A glutamate sits on a helix near the end of the target chain, with a second glutamate in the loop just beyond it. The target is an acyl-CoA thioesterase from Planctomycetota, possibly one domain of it, and the binder is a nanobody. Every structure and every verdict on binding here comes from computation, not from experiment.

Target sequence: MTTTFITRRRVEFCETDLAGIVHFANFYRYMEQAEHEWFRSLGLKIHGTLPDGTVFGWPRVAASCSFRSPARYDDEIEVRVTVLRLTPRSLTTSYDFLLDKTVLATGEMKTAYCLIPIGGHLRSTDIPNEYAERLGEGTVQ

Starting nanobody: QVQLVESGGGLVQAEGSLRLSCLVSGDISNYVYLGWYRQAPGKQREFVARINNDGDASYADSVRGRFTISKDNSKKTLYLQMGSLQPEDTAVYYCRLIGRNGYWGQGTQVTVSS

Predicted starting complex, target first:
Amino acid sequence: MTTTFITRRRVEFCETDLAGIVHFANFYRYMEQAEHEWFRSLGLKIHGTLPDGTVFGWPRVAASCSFRSPARYDDEIEVRVTVLRLTPRSLTTSYDFLLDKTVLATGEMKTAYCLIPIGGHLRSTDIPNEYAERLGEGTVQ
Amino acid sequence: QVQLVESGGGLVQAEGSLRLSCLVSGDISNYVYLGWYRQAPGKQREFVARINNDGDASYADSVRGRFTISKDNSKKTLYLQMGSLQPEDTAVYYCRLIGRNGYWGQGTQVTVSS
Repeated sequence: MTTTFITRRRVEFCETDLAGIVHFANFYRYMEQAEHEWFRSLGLKIHGTLPDGTVFGWPRVAASCSFRSPARYDDEIEVRVTVLRLTPRSLTTSYDFLLDKTVLATGEMKTAYCLIPIGGHLRSTDIPNEYAERLGEGTVQ
Repeated sequence: QVQLVESGGGLVQAEGSLRLSCLVSGDISNYVYLGWYRQAPGKQREFVARINNDGDASYADSVRGRFTISKDNSKKTLYLQMGSLQPEDTAVYYCRLIGRNGYWGQGTQVTVSS
């Protein structure tokens, strides 16, 4: 069962370009913001330090976005987050950007669970059970 | 609606092997994981293993290398092959479907004697 999280954001003037529409790069920032809000809603941290001093995080490994209709200054965009795939070490999510039921854009982002031990190198590892369960169960309320 | 029915538990000697089965019925077209959990006397239920729809498996550190999770889609059955069993593996083992709605089986007892 794929889980959906919904959030909203208002387009700010500085996010628009010379043509008066949201510069495409800002949709990637919107995806990251939605992901962080989603993790917070599940009680999960995107980044932190384990008791042994090891740092963990969810670095991006791939991202894409397709644009259908423009977003403009002061639009309130609904962002829908959907889990597409959850492997032992990675998470793939999709992002639908809507204005009044019209899909403006669709995005996809892949992240991996990674550790940096003290004195060590960034490496992927298995997603902890708490993360896997909460991401798999998800909450849309 | 989904039902999960475990079988294959029992009494086994230390260092022995046992295979648990979980028959899954109902609409499971959109699950994220199928998994095994266990609860030893006086302890909280803990994660053992899980497998996603593509067959990618993950294990708790305590069972990695000794247990193997697998599934047979044609039989709608989840398996846990348990090897090198130790007394600390004694527990009630539960099958779980993880997704929007959580589903649990009723459990099957595994007892490992010394």

Numbering runs sequentially along each chain, not by an antibody scheme. The helix glutamate is target E133 and its neighbour is E137. Nearby, the target presents a strand from V83 to T87, the loop residues P88 and D126, and its N-terminus. Each round makes one or more swaps in the template, the best binder so far, and is judged against it.

## Round 1: R96E

The R96E variant is predicted to bind far less strongly than the template. Binder R96, in CDR3, forms salt bridges with target E133 and E137. With glutamate there, no reliable pose emerges. The likely reason is that charge reversal turns attraction to this acidic patch into repulsion. R96 stays.

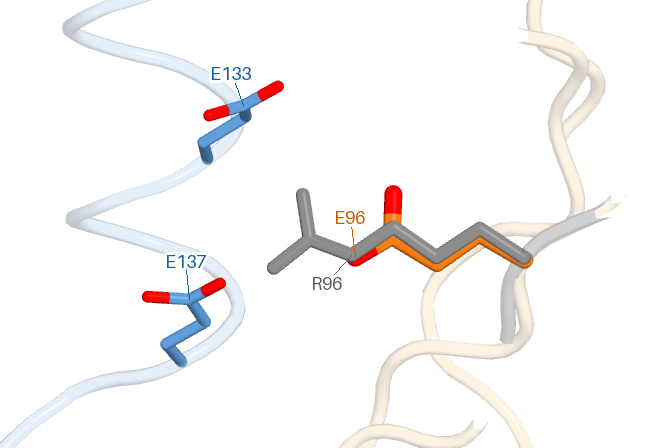
R96E by target E133 and E137, with the variant laid onto the earlier pose; the old side chain is gray, the new one orange and target residues blue. Here and below, any dashes link polar atoms that lie close in one sampled model; the discussion ignores those that don't recur across predictions.

## Round 2: Y33M

Y33M leaves the predicted interaction essentially undisturbed. In CDR1, the tyrosine rests against target L86 and A132, while methionine keeps only L86. Binder I98 also shifts its contact from target G136 to E133. A flexible, nonpolar chain appears to be an adequate substitute for the ring, but it brings no gain and is not kept.

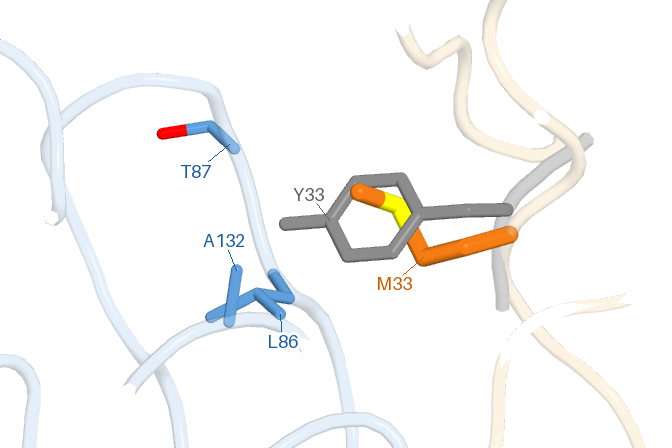
Y33M with target L86, T87 and A132.

## Round 3: S58Y and R100M

With S58Y and R100M, binding would probably be severely compromised. Binder S58, in CDR2, only grazes target P88 and D126, and R100, in CDR3, lies against target M1. The variant cannot be placed with confidence. One swap adds bulk and the other removes a charge, and this round cannot separate their effects. Both are dropped.

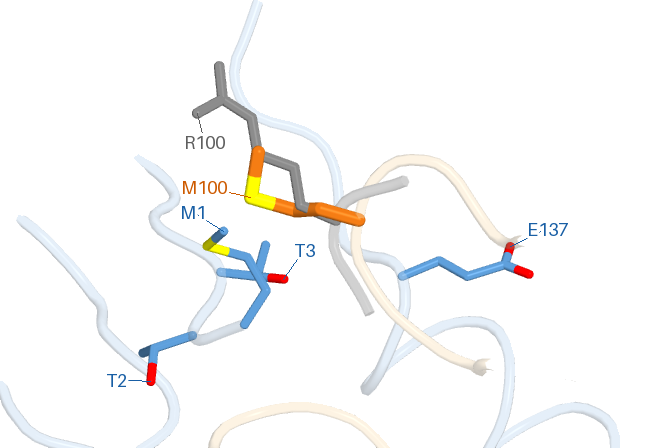
R100M by target M1, T2, T3 and E137, with the variant laid onto the earlier pose.

## Round 4: S58Y

With S58Y alone, the predicted grip on the target loosens sharply. The serine's light touch on target P88 and D126 again gives way to an uncertain pose, perhaps because there is no room for a ring. This swap is enough to account for the previous result, which leaves the effect of R100M unknown. S58 stays.

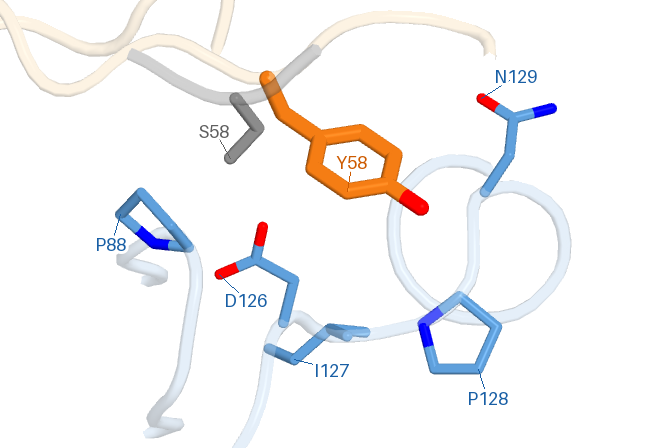
S58Y with target P88, D126, I127, P128 and N129.

## Round 5: Y33N

With Y33N, the modelled association seems to deteriorate. The tyrosine covers target L86 and A132, whereas the asparagine variant finds no dependable pose. A short, polar amide is probably a poor cover for these nonpolar side chains. The template is unchanged.

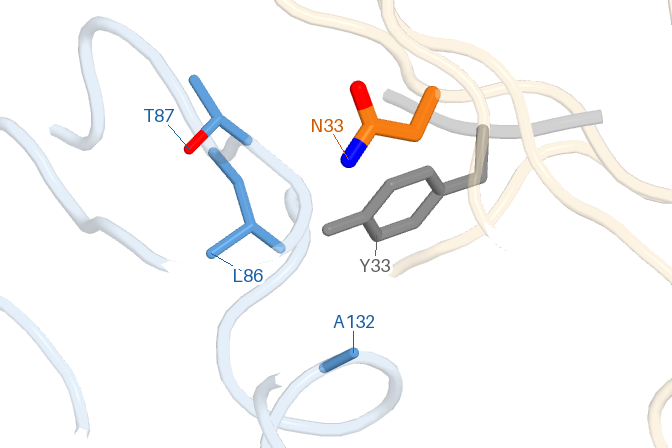
Y33N with target L86, T87 and A132.

## Round 6: Y33H

Y33H produces looser predicted binding than the template. Histidine offers target L86 and A132 a smaller, more polar ring, and the pose becomes uncertain. Since methionine is tolerated, nonpolar surface seems to matter more here than a ring as such. The swap is discarded.

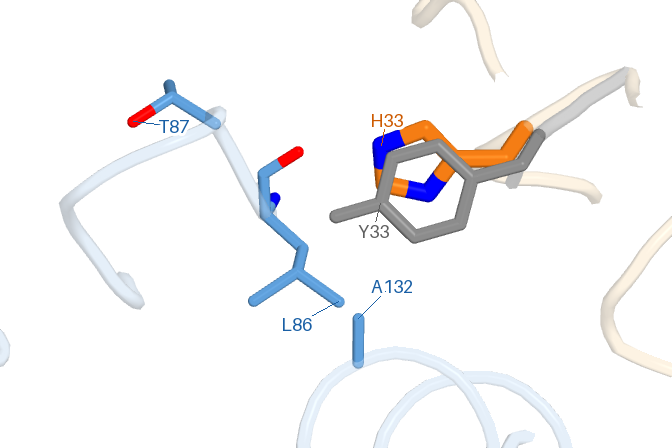
Y33H with target L86, T87 and A132.

## Round 7: G99N

The G99N variant is expected to bind about as strongly as the template. This CDR3 glycine brushes target G136 and E137, and asparagine brushes only G136. Elsewhere, binder D54 gains packing with target R85 and binder I98 with E137, while R96 loses its salt bridge to E133. These changes may offset each other. G99 stays.

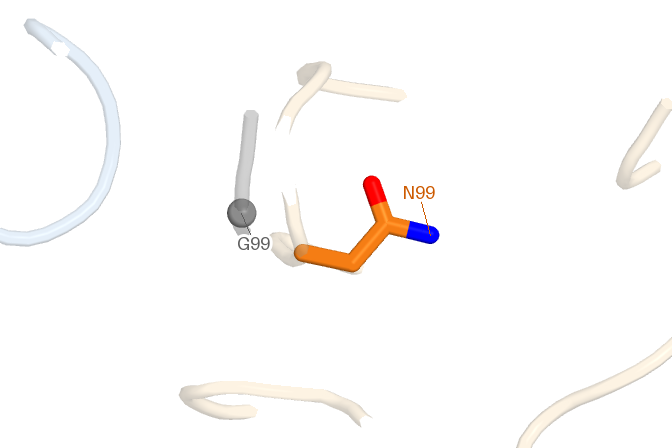
G99N, with the old binder laid onto the new pose and no target residue close enough to be drawn.

## Round 8: N30S

After N30S, the computed interaction is much as before. The CDR1 asparagine lies against target M1, while serine only skims T2, and binder Y33 loses contact with target A132. The contact between position 30 and the target's N-terminus appears to contribute little. The swap is not kept.

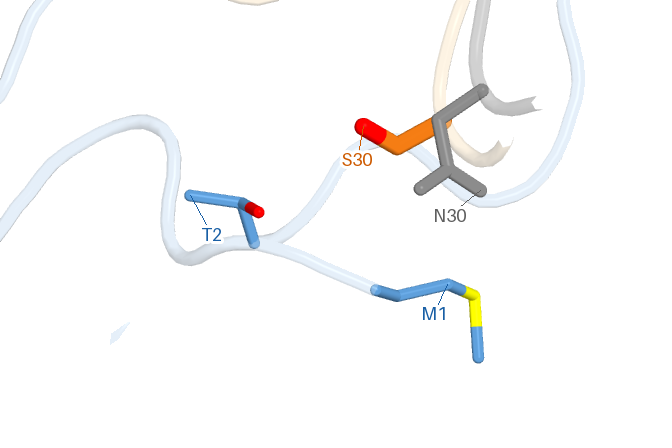
N30S with target M1 and T2.

## Round 9: R50Y

If R50Y were made, binding would probably be badly impaired. Binder R50, in CDR2, hydrogen-bonds to target N129 and the backbone of I127, and lies against A132. The tyrosine variant has no trustworthy pose. A rigid ring presumably cannot reproduce the reach and hydrogen-bond donors of arginine. R50 stays.

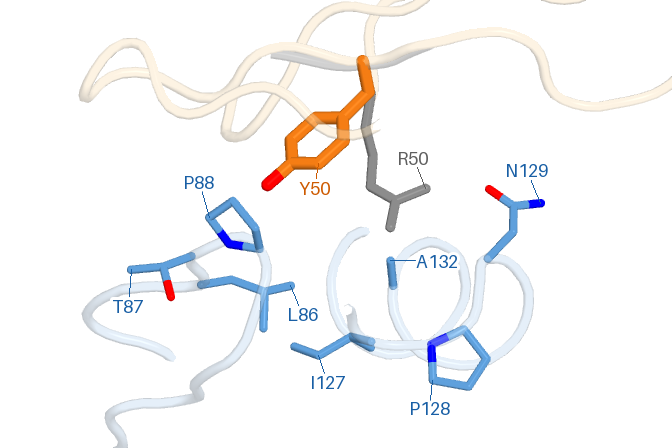
R50Y by target L86, P88, I127, N129 and A132, with the variant laid onto the earlier pose.

## Round 10: I98T

The predicted grip of the I98T variant tightens. In CDR3, isoleucine simply rests on target G136. Threonine keeps that contact, adds packing with E133 and hydrogen-bonds to it. Binder framework residue Y37 also gains a hydrogen bond to target N129. Threonine is branched like isoleucine, but its hydroxyl probably suits a neighbouring carboxylate better. I98T enters the template.

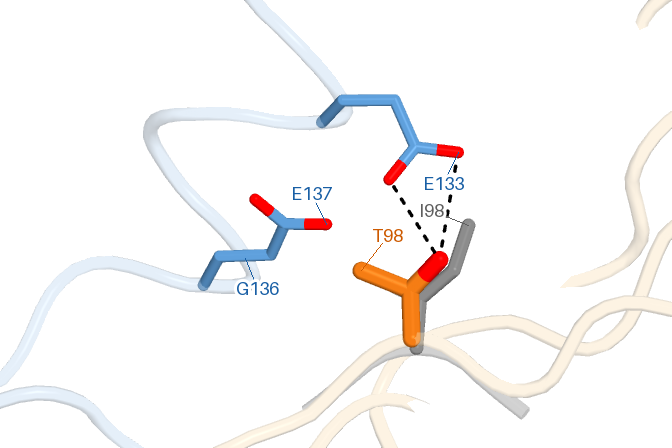
I98T with target E133, G136 and E137.

## Round 11: R96N

With R96N, the modelled association seems to deteriorate greatly. The arginine's salt bridges to target E133 and E137 give way to an unresolved pose. Asparagine is neutral, so repulsion cannot be the whole story at this position. Both substitutions suggest that the long, positive side chain is itself needed. R96 stays.

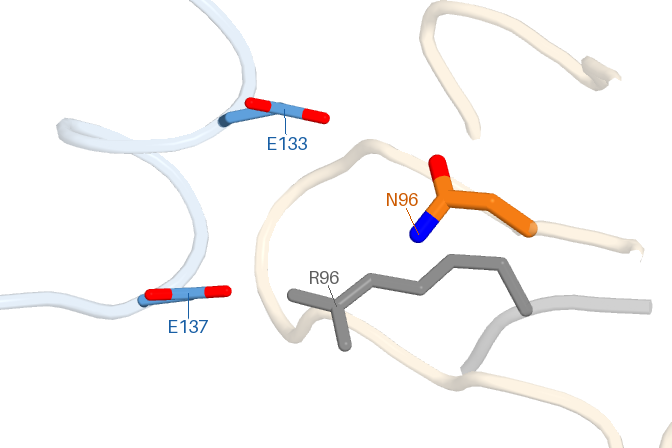
R96N with target E133 and E137.

## Round 12: N30V and T98K

N30V and T98K together produce looser predicted binding. Valine, like asparagine, only grazes target M1. Lysine trades the threonine's contacts with target E133 and G136 for a hydrogen bond to the E133 backbone and packing against E137, without forming a salt bridge. Binder V32 gains target V83, but Y33 loses A132 and Y37 loses its bond to N129.

Losing the threonine's fit is a plausible cause, though neither swap is tested alone. Both are dropped.

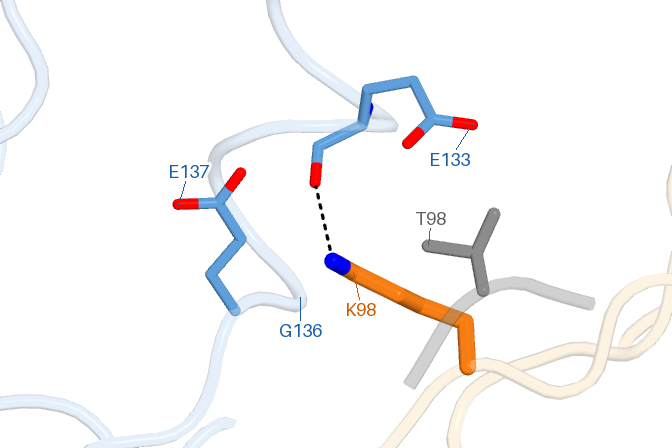
T98K with target E133, G136 and E137.

## Round 13: Y33F

The Y33F variant is predicted to bind more strongly than the template. Phenylalanine keeps the tyrosine's contacts with target L86 and A132. Binder S58 now settles against target P88, while R50 loses its hydrogen bond to the I127 backbone.

The contacts alone do not clearly explain the gain, but the series suggests a preference for large, nonpolar side chains: asparagine and histidine do worse than tyrosine, methionine matches it, and removing its hydroxyl helps. Y33F is carried forward.

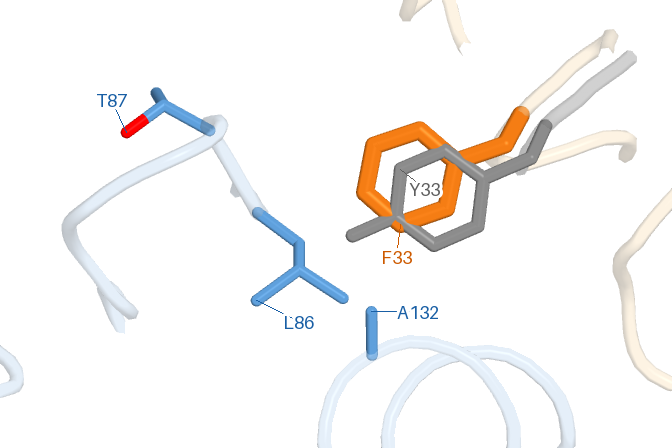
Y33F with target L86, T87 and A132.

## Round 14: R50T

R50T heavily undermines the predicted interaction. In the current template, the arginine hydrogen-bonds to target N129 and lies against N129 and A132. With threonine, the binder has no convincing placement. Neither a large ring nor a small polar group replaces arginine, which points to a need for its length, its charged tip or both. R50 stays.

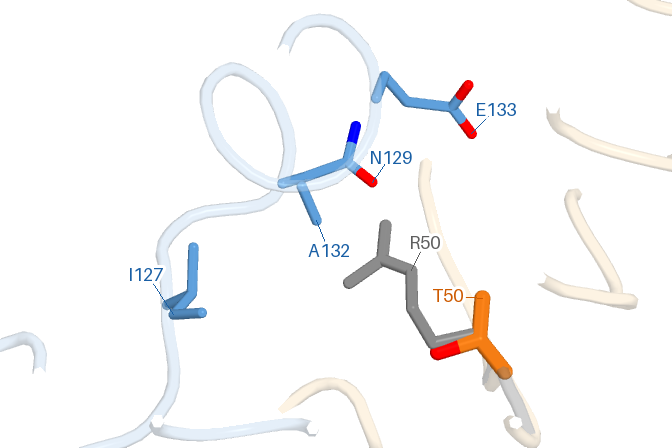
R50T by target I127, N129, A132 and E133, with the variant laid onto the earlier pose.

## Round 15: V32F

With V32F, binding would probably be improved. The CDR1 valine touches target L86 and G136. Phenylalanine keeps both and extends to M1 and V83, although binder F33 loses contact with target A132. The larger ring appears to fill a hydrophobic patch that valine only partly covers. V32F joins the template.

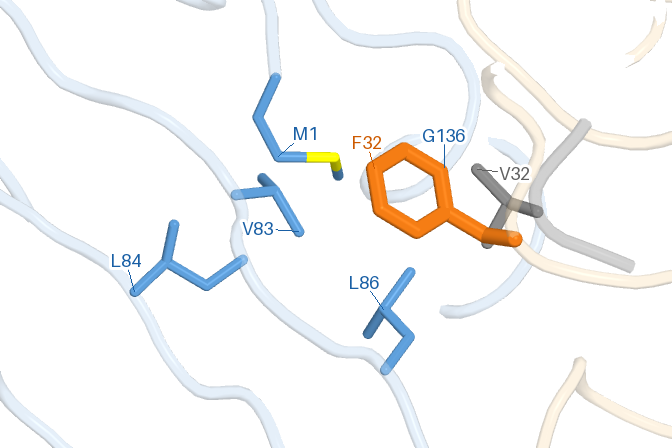
V32F with target M1, V83, L84, L86 and G136.

## Round 16: N30Q

The predicted grip of the N30Q variant neither tightens nor loosens appreciably. Asparagine skims target M1 and T2, and glutamine makes no lasting contact. Binder F33 regains target A132, while R100 loses a hydrogen bond to the backbone of target T3. As with serine, position 30 looks peripheral. N30 stays.

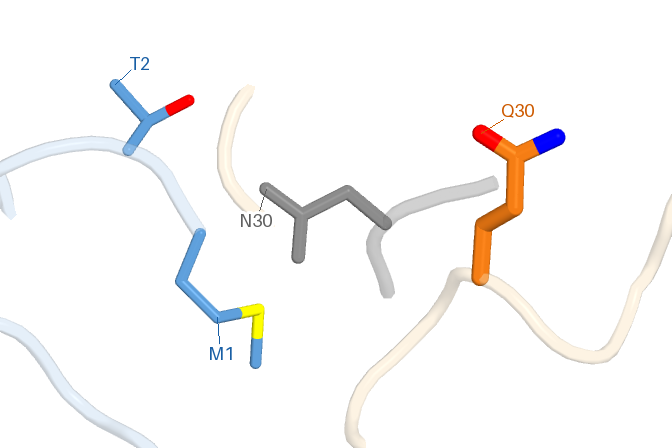
N30Q with target M1 and T2.

## Round 17: N30D and R100D

With N30D and R100D, the modelled association seems to deteriorate sharply. Binder D30 lies against target M1, which asparagine only brushes. R100 rests on target T2 and hydrogen-bonds to the T3 backbone, whereas D100 hydrogen-bonds to T2.

These modest contact changes do not explain so large a loss. The pair makes the binder considerably more negative near the target's glutamates, which may be the cause, but neither swap can be singled out. Both are dropped.

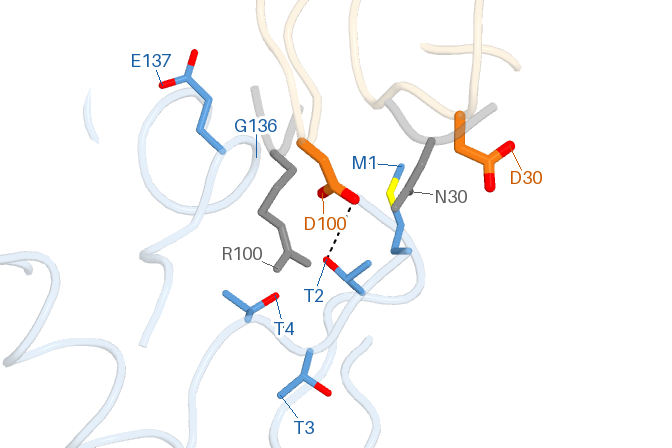
R100D and N30D with target M1, T2, T3, T4, G136 and E137.

## Round 18: S29K and N52D

S29K and N52D together produce tighter predicted binding. Position 29, in CDR1, has no persistent target contact as serine or as lysine. In CDR2, N52 hydrogen-bonds to the backbone of target L86, whereas D52 sits against P88. Binder F33 also gains P88, and D56 loses its salt bridge to target R85.

An aspartate may suit the positive surroundings of target R85 and R89, but it forms no salt bridge, and the credit cannot be divided between the swaps. Both are carried forward.

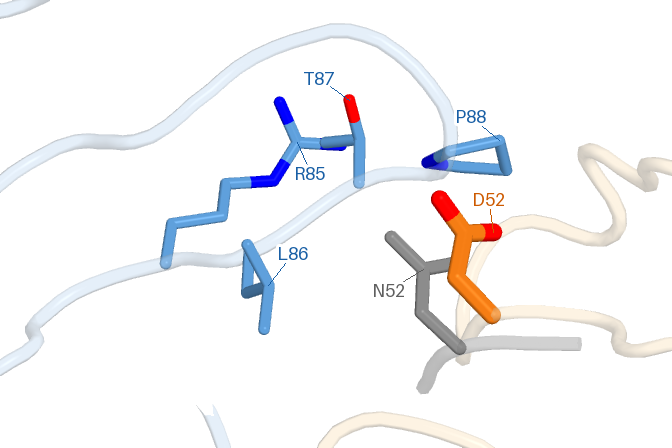
N52D with target R85, L86, T87 and P88.

## The resulting design

The best design overall carries S29K, V32F, Y33F, N52D and I98T. It is predicted to bind far better than the starting nanobody, and its interface is modelled with confidence.

Final nanobody: QVQLVESGGGLVQAEGSLRLSCLVSGDIKNYFFLGWYRQAPGKQREFVARIDNDGDASYADSVRGRFTISKDNSKKTLYLQMGSLQPEDTAVYYCRLTGRNGYWGQGTQVTVSS

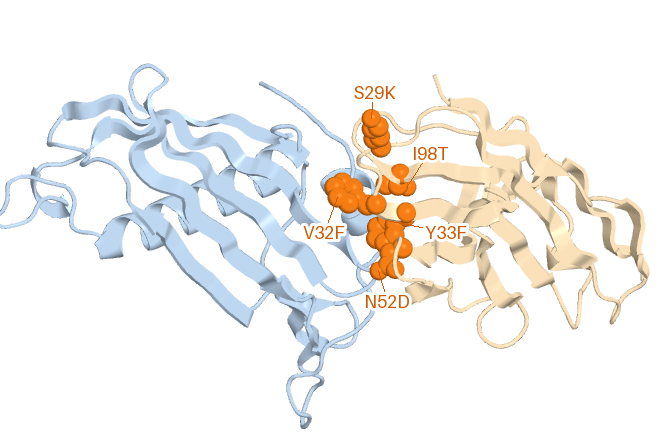
The whole final complex, with the target pale blue, the binder pale orange and side chains that differ from the start as orange spheres.

## What this target wants

Around the target's helix, the predictions favor charge and hydrogen bonding. Binder R96 pairs with target E133 and E137, the small hydroxyl-bearing T98 bonds to E133, and R50 reaches N129. Framework Y37 and F47 also meet this helix, though neither is varied.

Along the target's strand, the predictions favor large, nonpolar side chains. Binder F32 covers target M1, V83 and L86, and F33 lies along L86, T87 and P88. Further salt bridges join binder D54 to target R85, D56 to R89 and R64 to D126, but their importance is untested. K29 and D52 are supported only as a pair, while positions 30 and 99 tolerate the polar swaps tried alone.

The predictions argue against replacing binder R50 or R96, putting a small polar side chain or histidine at 33, crowding 58 with a bulky ring, or making both 30 and 100 acidic.